User: The target is a bacterial integron gene cassette protein.

Target sequence: MILITRSFSKELTSFDSNTRFELITLISKHDRWLSKNFILLKEDGSLLIYKGYLNGKRVRVVVAKTRKGTYVPLEIFKKESRGGYNIRDDYYSPWPIERMEREIAGDLYETWEVES

Starting nanobody, numbered sequentially: QVQLVESGGGLAKPGGSLRLSCVATGTSLSNPTWGWYRQAPGKDRELVAEIRIDGGTNYADSVKGRFTISRDDAKNAVYLQMSDLKSEDTAVYYCNILEIISRGRTVIIRPYWGQGTRVTVSS

Co-folded model of the target and the binder:
């Protein structure tokens, strides 16, 4: 199950529909897919925080996973560079997690499913 | 059930042109986004171009100014006009439709893919 918060949905509007599909597909194939395509950054309480790549590694995404297997994307951004590598590899800011927690508690989210 | 059939691939010389076609058959779709993707041997599949129902387009940087996507809703078709072809354009090209359906608080995403058509650009 994938929850899309209001804030993440707003960030996602600057990305094409196939980037949205790729994100949902990667998360929907979870377990083996996450371990292959995402890098664990840290554990934060009951959350596992991952960094992933989309669109041929031109897009970065940060995803939280709960113990119950719910996925909540936190941030998405294009690779910004003066030499190819982006400045945002140090994902230890508490703000995206705090924002996610407030929005979920306030029912400010929708559920996404991939159907074939 | 929607089926996508690509055509128009083949061999081209550098600087040449090809026109790819993709026709959808089956059930009518709501709010489809058409796309062309390509995959070269040993590489990940990448977006080439997409066109939304409102006519808005998006192109990969590597093809801007050389490739044009267009749609013909009467024929349920999408086209990719490829001009000024380069050897790096060699790949299998796939047609895609992405259908997005809202049901209350749930968003359903339905992808459809063609079988692919090969494009080879060589001197």

The structures and binding effects discussed here may be plausible, but they are predictions, not measurements.

The first variant has phenylalanine in place of Ile100 and leucine in place of Pro111, both in the binder's CDR3 loop. The start has no reliable pose, so neither has known contacts. How does it fare?

Reply: It ranks better and becomes the parent. Phe100 rests on the target's Ile24 and Trp112, and Leu111 on its Phe21. Covering these hydrophobic residues probably helps, though neither replacement can take sole credit.

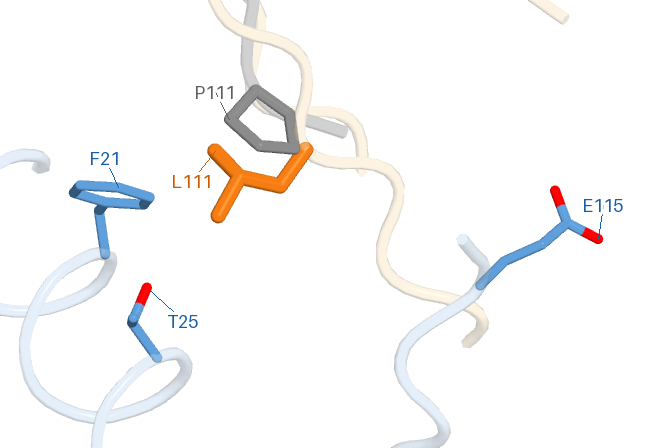
Leucine in place of Pro111 by the target's Phe21, Thr25 and Glu115, with the old side chain gray, the new one orange and target residues blue. In every panel, a dashed line is a polar contact in that particular model; some don't hold up in repeat predictions, and the text doesn't count them.

User: Next is leucine in place of Phe100 and valine in place of Ile109, also in CDR3. Both old residues touch the target's Ile24 and Trp112, and Ile109 makes backbone hydrogen bonds to Glu113 and Glu115.

Reply: The ranking is about level, so the parent stays. Leu100 has no lasting contact, while Val109 keeps the backbone bonds and meets Trp112, Glu113 and Val114. The binder's Leu98 now covers Ile24, perhaps compensating.

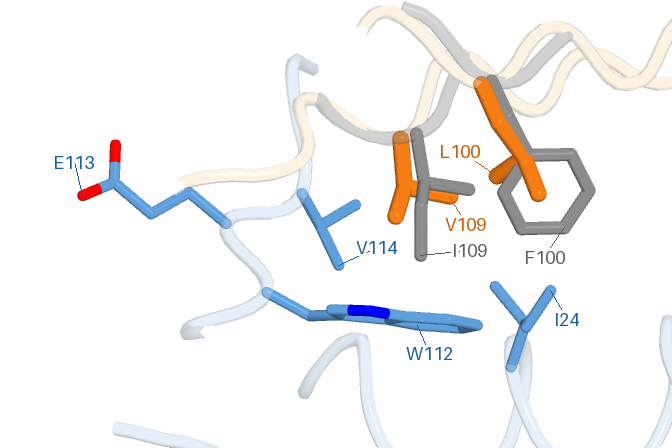
Valine in place of Ile109 and leucine in place of Phe100, with the target's Ile24, Trp112 and Val114.

User: What about phenylalanine in place of Ile109, with histidine in place of Arg110, which forms a salt bridge to the target's Glu115?

Reply: That ranks worse, with no dependable pose. The ring may crowd position 109, or mostly neutral histidine may be a poor partner for the glutamate.

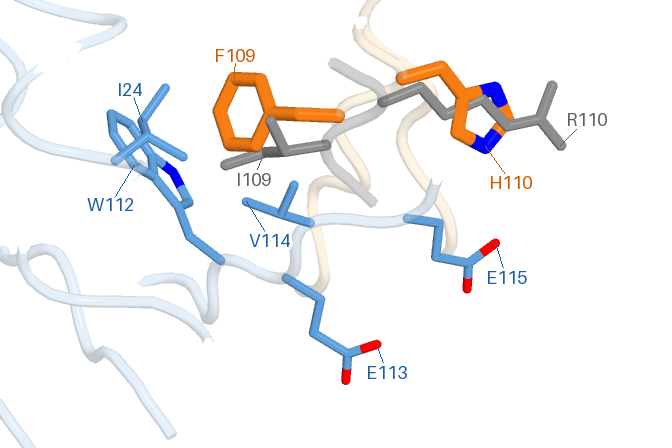
Phenylalanine in place of Ile109 and histidine in place of Arg110, with the target's Ile24, Trp112 and Glu115.

User: Suppose tyrosine goes in place of Arg110, and lysine in place of Asn58, a CDR2 residue that grazes the target's Asp16.

Reply: This variant ranks worse and lacks a trustworthy pose. Losing the charge opposite Glu115 is a plausible cause, although the lysine may contribute.

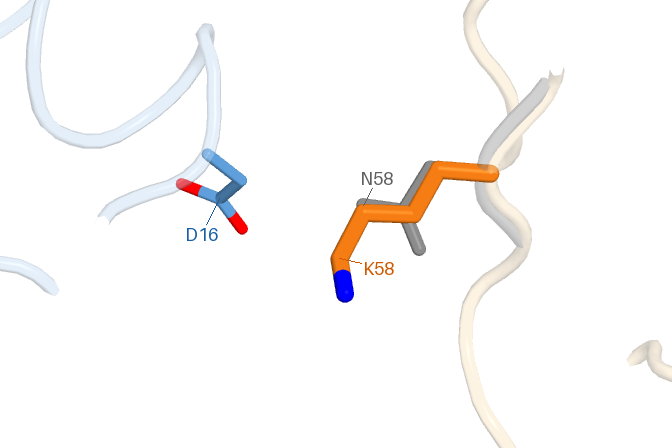
Lysine in place of Asn58, overlaid on the parent's pose near the target's Asp16.

User: And leucine alone in place of Ile109, which lies against the target's Ile24 and Trp112?

Reply: It ranks far better and is the new parent. Leu109 keeps those contacts and the backbone bonds, and also reaches Phe21 and Val114. Leucine branches farther from the backbone, which seems to fit the hydrophobic patch between the target's helix and strand. Elsewhere, the binder's Tyr37 and Glu50 gain contacts with Asp16.

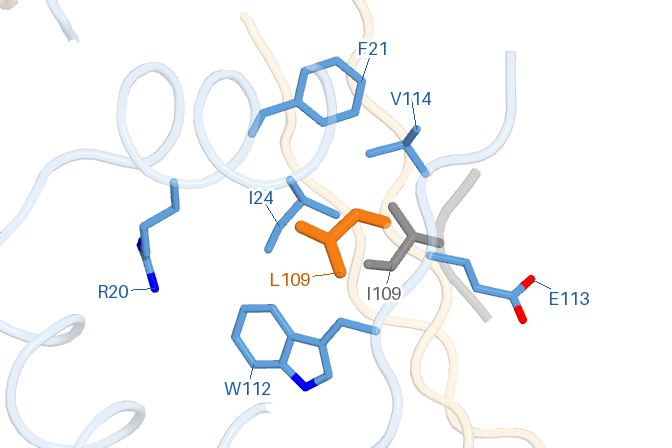
Leucine in place of Ile109, with the target's Phe21, Ile24, Trp112 and Val114.

User: Now CDR3 takes glutamine in place of Arg105 and leucine in place of Ile108. Arg105 has a salt bridge to the target's Asp107 and bonds to the backbone of Tyr109 and Thr111, while Ile108 touches Glu115.

Reply: The result ranks far worse. Gln105 keeps the backbone bonds but offers Asp107 only a neutral hydrogen bond, and Leu108 touches Glu113 instead. The missing charge may matter, but this pair cannot settle that.

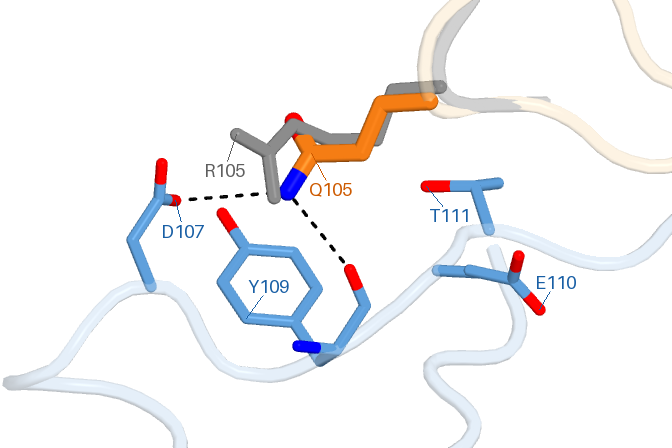
Glutamine in place of Arg105, with the target's Asp107, Tyr109 and Thr111.

User: What if glutamine in place of Arg105 comes with tyrosine in place of Arg52, which brushes the target's Thr13 from CDR2?

Reply: That also ranks far worse, and no reliable pose emerges. Both arginines are gone, possibly weakening the predicted attraction to a site rich in acidic residues.

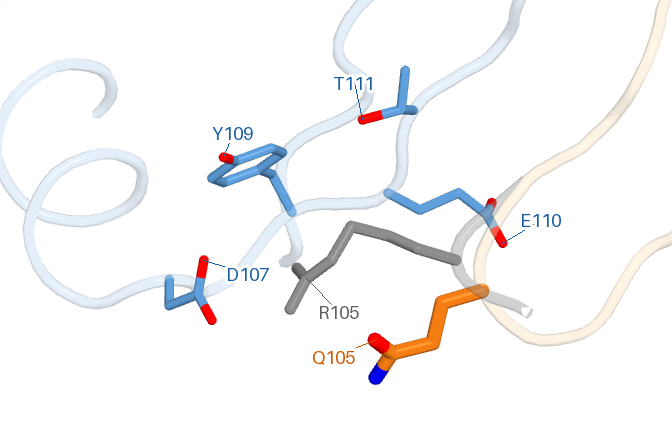
Glutamine in place of Arg105, shown with the target's Asp107, Tyr109, Glu110 and Thr111.

User: How about serine in place of Leu98 and isoleucine in place of Leu111? Both CDR3 leucines rest on the target's Phe21, and Leu98 also on Ser17.

Reply: Together they rank far worse. Ser98 still touches Phe21, but Ile111 only skims Thr25 and Glu115, and the binder's Glu50 loses its salt bridge to Arg20. Thinner hydrophobic cover over Phe21 is a likely explanation.

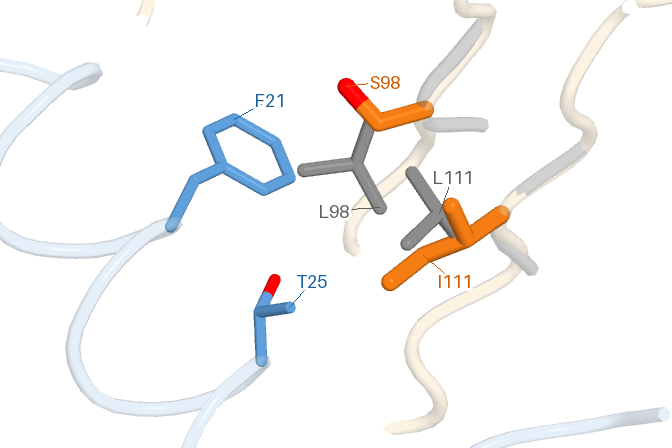
Isoleucine in place of Leu111 and serine in place of Leu98 near the target's Phe21 and Thr25, with the parent overlaid on the new pose.

User: Next is proline in place of Glu50 and serine in place of Thr106. Glu50, in CDR2, touches the target's Asp16, hydrogen bonds to Ser17 and pairs with Arg20. Thr106, in CDR3, touches Glu113.

Reply: It ranks far worse, without a credible pose. Proline cannot supply those polar bonds and may distort the binder's strand, though serine could share the blame.

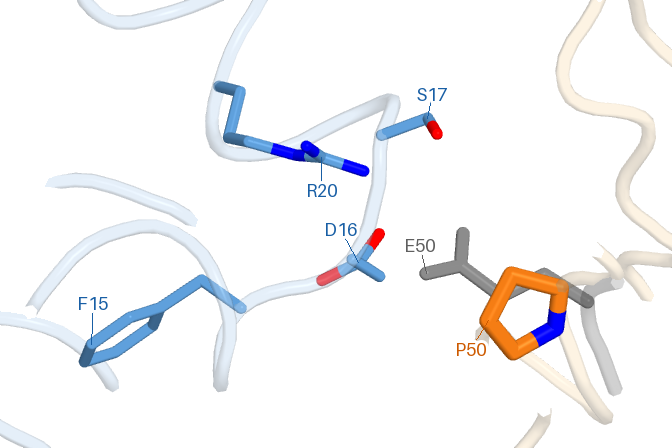
Proline in place of Glu50, overlaid on the parent's pose by the target's Asp16, Ser17 and Arg20.

User: Consider asparagine in place of Thr33, a CDR1 residue just touching the target's Ser17 and Arg20, plus leucine in place of Arg110, the partner of Glu115.

Reply: The pair ranks far worse. Asn33 makes the same faint contacts, and Leu110 lies against Glu115 with no charge to offer. The binder's Glu50 also loses its bridge to Arg20, so weaker charge pairing may be responsible.

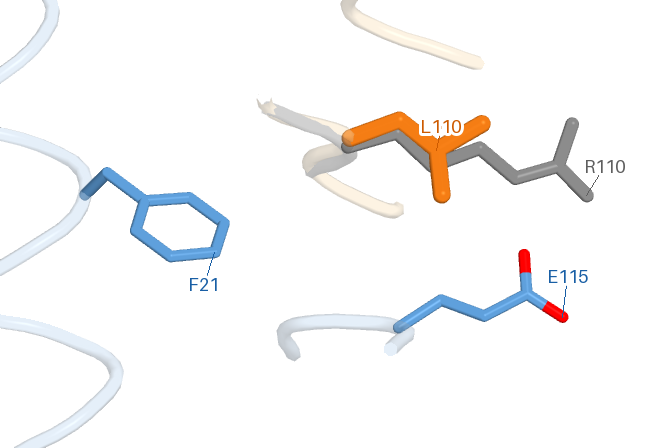
Leucine in place of Arg110, with the target's Phe21 and Glu115.

User: What about lysine in place of Asn58, which grazes the target's Ser14 and Asp16, with isoleucine in place of Leu111, which sits on Phe21?

Reply: This one ranks worse. Ile111 keeps the Phe21 contact, and Lys58 bonds to the backbone of Ser14 but approaches the target's Lys78. Repulsion there, or a poorer fit for isoleucine, could explain it.

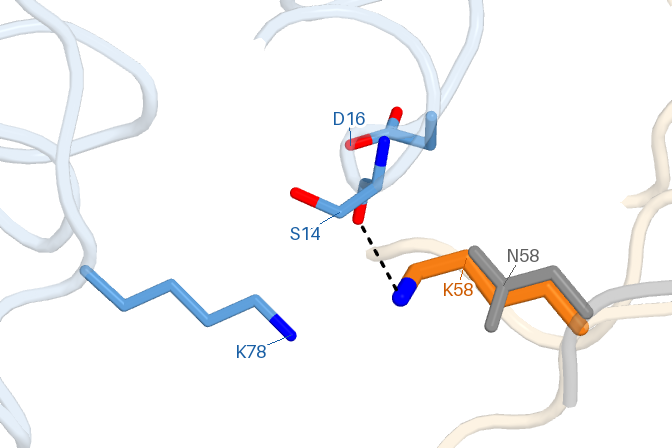
Lysine in place of Asn58, with the target's Ser14, Asp16 and Lys78.

User: And just threonine in place of Glu50, the partner of the target's Ser17 and Arg20?

Reply: On its own, it ranks far worse and leaves the pose uncertain. Threonine is shorter and uncharged, suggesting that this position needs glutamate's reach and negative charge.

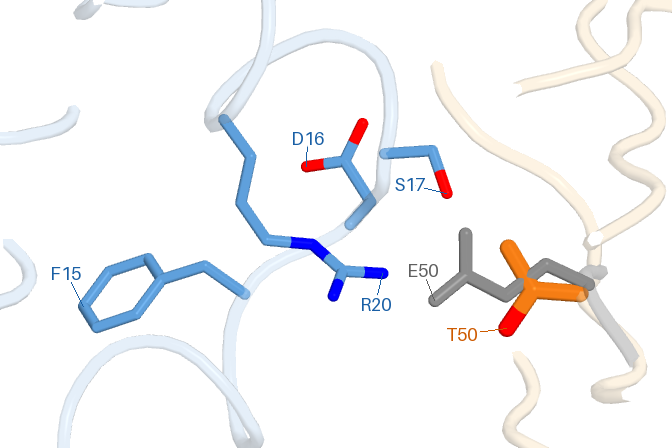
Threonine in place of Glu50, overlaid on the parent's pose by the target's Asp16, Ser17 and Arg20.

User: Now comes threonine in place of Val107 and isoleucine in place of Leu109. Val107, in CDR3, touches the target's Glu110 and Trp112 and pairs with the backbone of Thr111 and Glu113. Leu109 fills the hydrophobic patch.

Reply: The variant ranks far worse. Thr107 keeps the backbone pairing and hydrogen bonds to Glu110, but Ile109 misses Phe21 and Val114, and the binder's Tyr37 leaves Asp16. Undoing the earlier gain at 109 probably accounts for much of this.

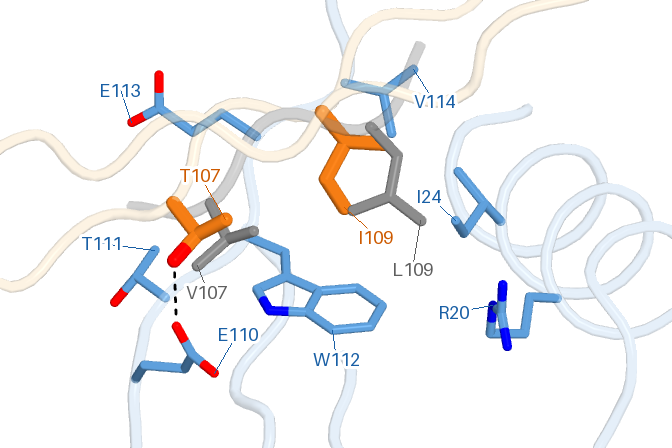
Isoleucine in place of Leu109 and threonine in place of Val107, with the target's Ile24, Glu110, Trp112 and Val114.

User: What does isoleucine in place of Arg105 do alone, where the arginine engages the target's Asp107, Tyr109 and Thr111?

Reply: It ranks far worse. Only the backbone bond to Thr111 survives. With the glutamine variants, this suggests that a long, positive side chain is needed to pair with Asp107.

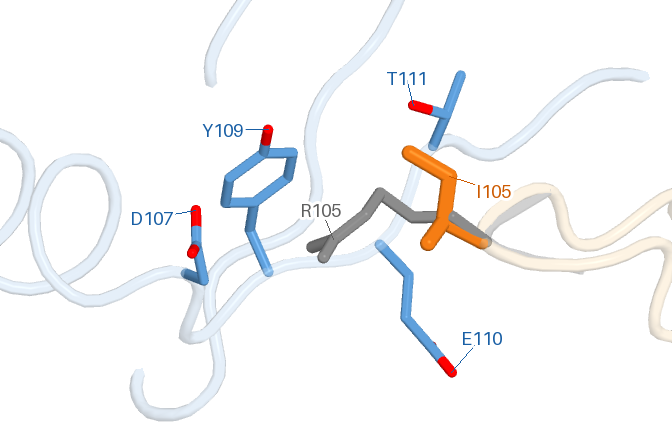
Isoleucine in place of Arg105, with the target's Asp107, Tyr109 and Thr111.

User: Take lysine in place of Asn58, lightly touching the target's Ser14 and Asp16, with leucine in place of Phe100, which rests on Trp112.

Reply: That combination ranks better and becomes the parent. Lys58 hydrogen bonds to the backbone of Thr13, while Leu100 makes no persistent contact. The new bond may help, but both replacements also appear in variants that do not improve, so the cause is uncertain.

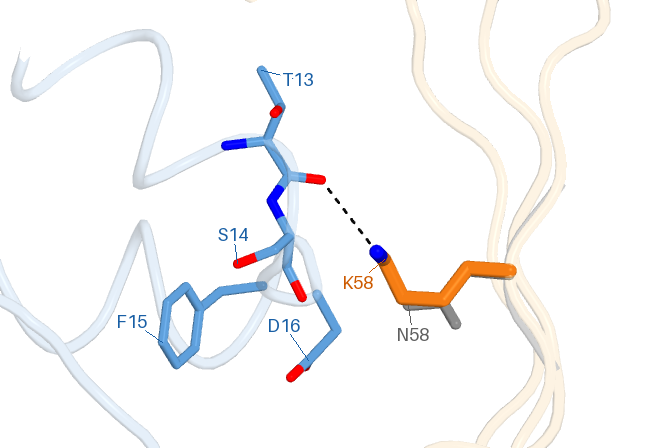
Lysine in place of Asn58, with the target's Thr13, Ser14 and Asp16.

User: How about alanine in place of Thr33, which only brushes the target's Ser17 and Arg20?

Reply: It ranks far worse. Ala33 grazes only Ser17. The binder's Lys58 loses its bond to Thr13, and Arg52 bonds there instead, close to the like-charged Arg20. Threonine may help position its neighbours, since its own faint contacts hardly explain the drop.

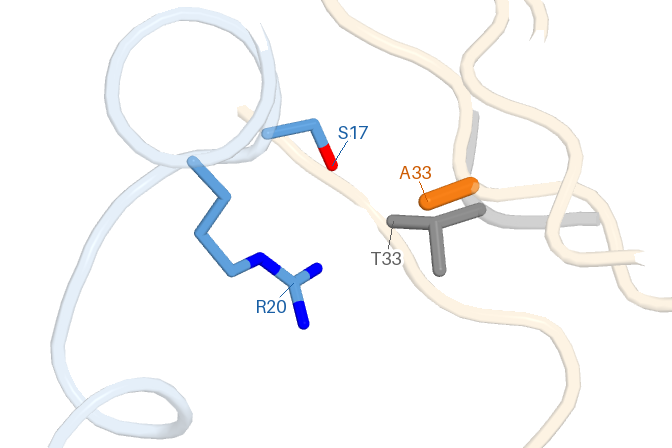
Alanine in place of Thr33, with the target's Ser17 and Arg20.

User: Suppose tryptophan goes in place of Lys58, bonded to the target's Thr13, and isoleucine in place of Leu109, which spans Phe21, Ile24, Trp112 and Val114.

Reply: This ranks far worse. The pose shifts, Trp58 lands on Asn18, Ile109 loses Phe21, and the binder's Tyr37 lets go of Asp16 and Asn18. Isoleucine again appears to fit less well, and the bulky ring may add to the displacement.

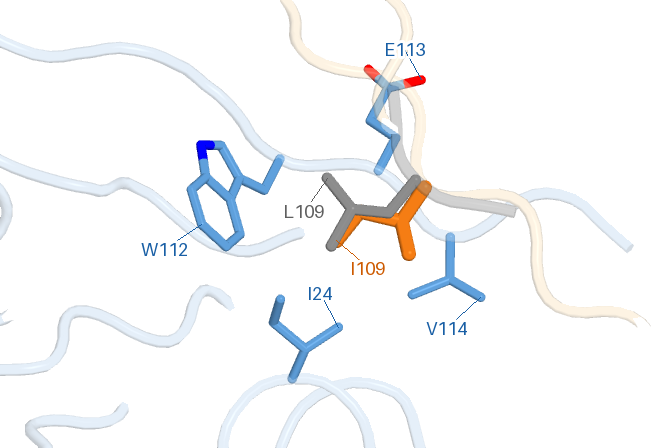
Isoleucine in place of Leu109 by the target's Ile24, Trp112 and Val114, with the parent overlaid on the new pose.

User: What about tyrosine in place of Glu50, which bonds to the target's Ser17 and Arg20, and leucine in place of Thr106, which touches Glu113?

Reply: It ranks far worse and has no convincing pose. As with proline and threonine, losing the carboxylate at 50 is the likely cause, leaving the effect of Leu106 unknown.

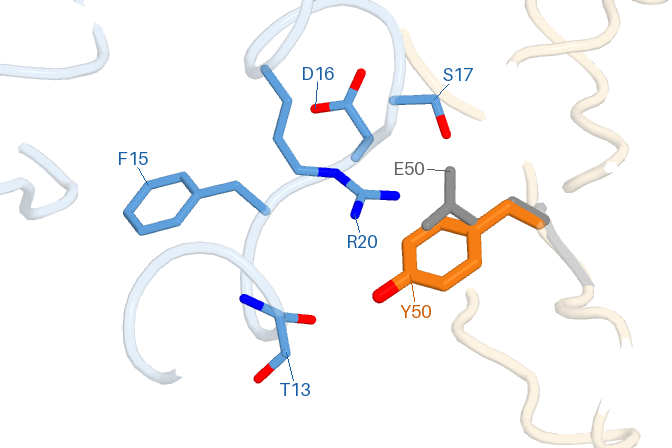
Tyrosine in place of Glu50, overlaid on the parent's pose by the target's Asp16, Ser17 and Arg20.

User: Which design is best overall?

Reply: The current parent, carrying Lys58, Leu100, Leu109 and Leu111. It ranks far better than the start, and its interface is confidently predicted.

Final sequence: QVQLVESGGGLAKPGGSLRLSCVATGTSLSNPTWGWYRQAPGKDRELVAEIRIDGGTKYADSVKGRFTISRDDAKNAVYLQMSDLKSEDTAVYYCNILELISRGRTVILRLYWGQGTRVTVSS

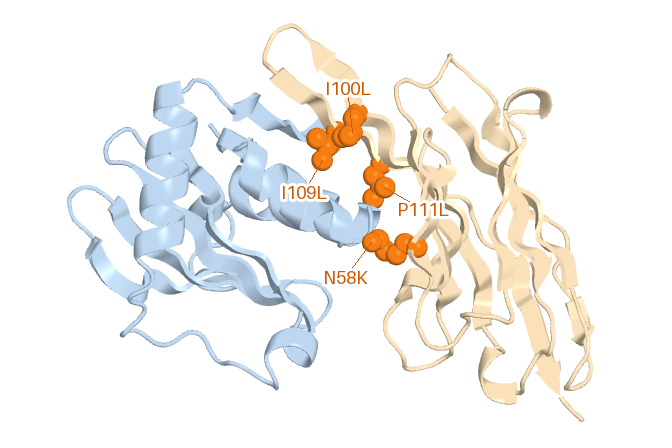
The final complex, with the target pale blue, the binder pale orange and side chains differing from the start as orange spheres.

User: What does this target want from a binder?

Reply: The predictions favor a CDR3 whose positions 105, 107 and 109 pair with the backbone of the target's strand from Thr111 to Glu115. Leucine suits 109, reaching the target's Phe21, Ile24, Trp112 and Val114. The binder's Leu98 and Leu111 add cover over Phe21, while position 100 needs no aromatic ring.

They also favor matched charges: the binder's Arg105 against Asp107, Glu50 against Arg20 and Ser17, and, less certainly, Arg110 against Glu115. From the framework, Tyr37 holds the target's Asp16 and Asn18, and Asp44 pairs with its Arg58. The binder's Lys58 can bond to Thr13, but its value seems to depend on context.

The changes to avoid, by these predictions, are removing the charges at 50, 105 and probably 110, returning to isoleucine at 109, and trimming Thr33 to alanine, however slight its contacts look.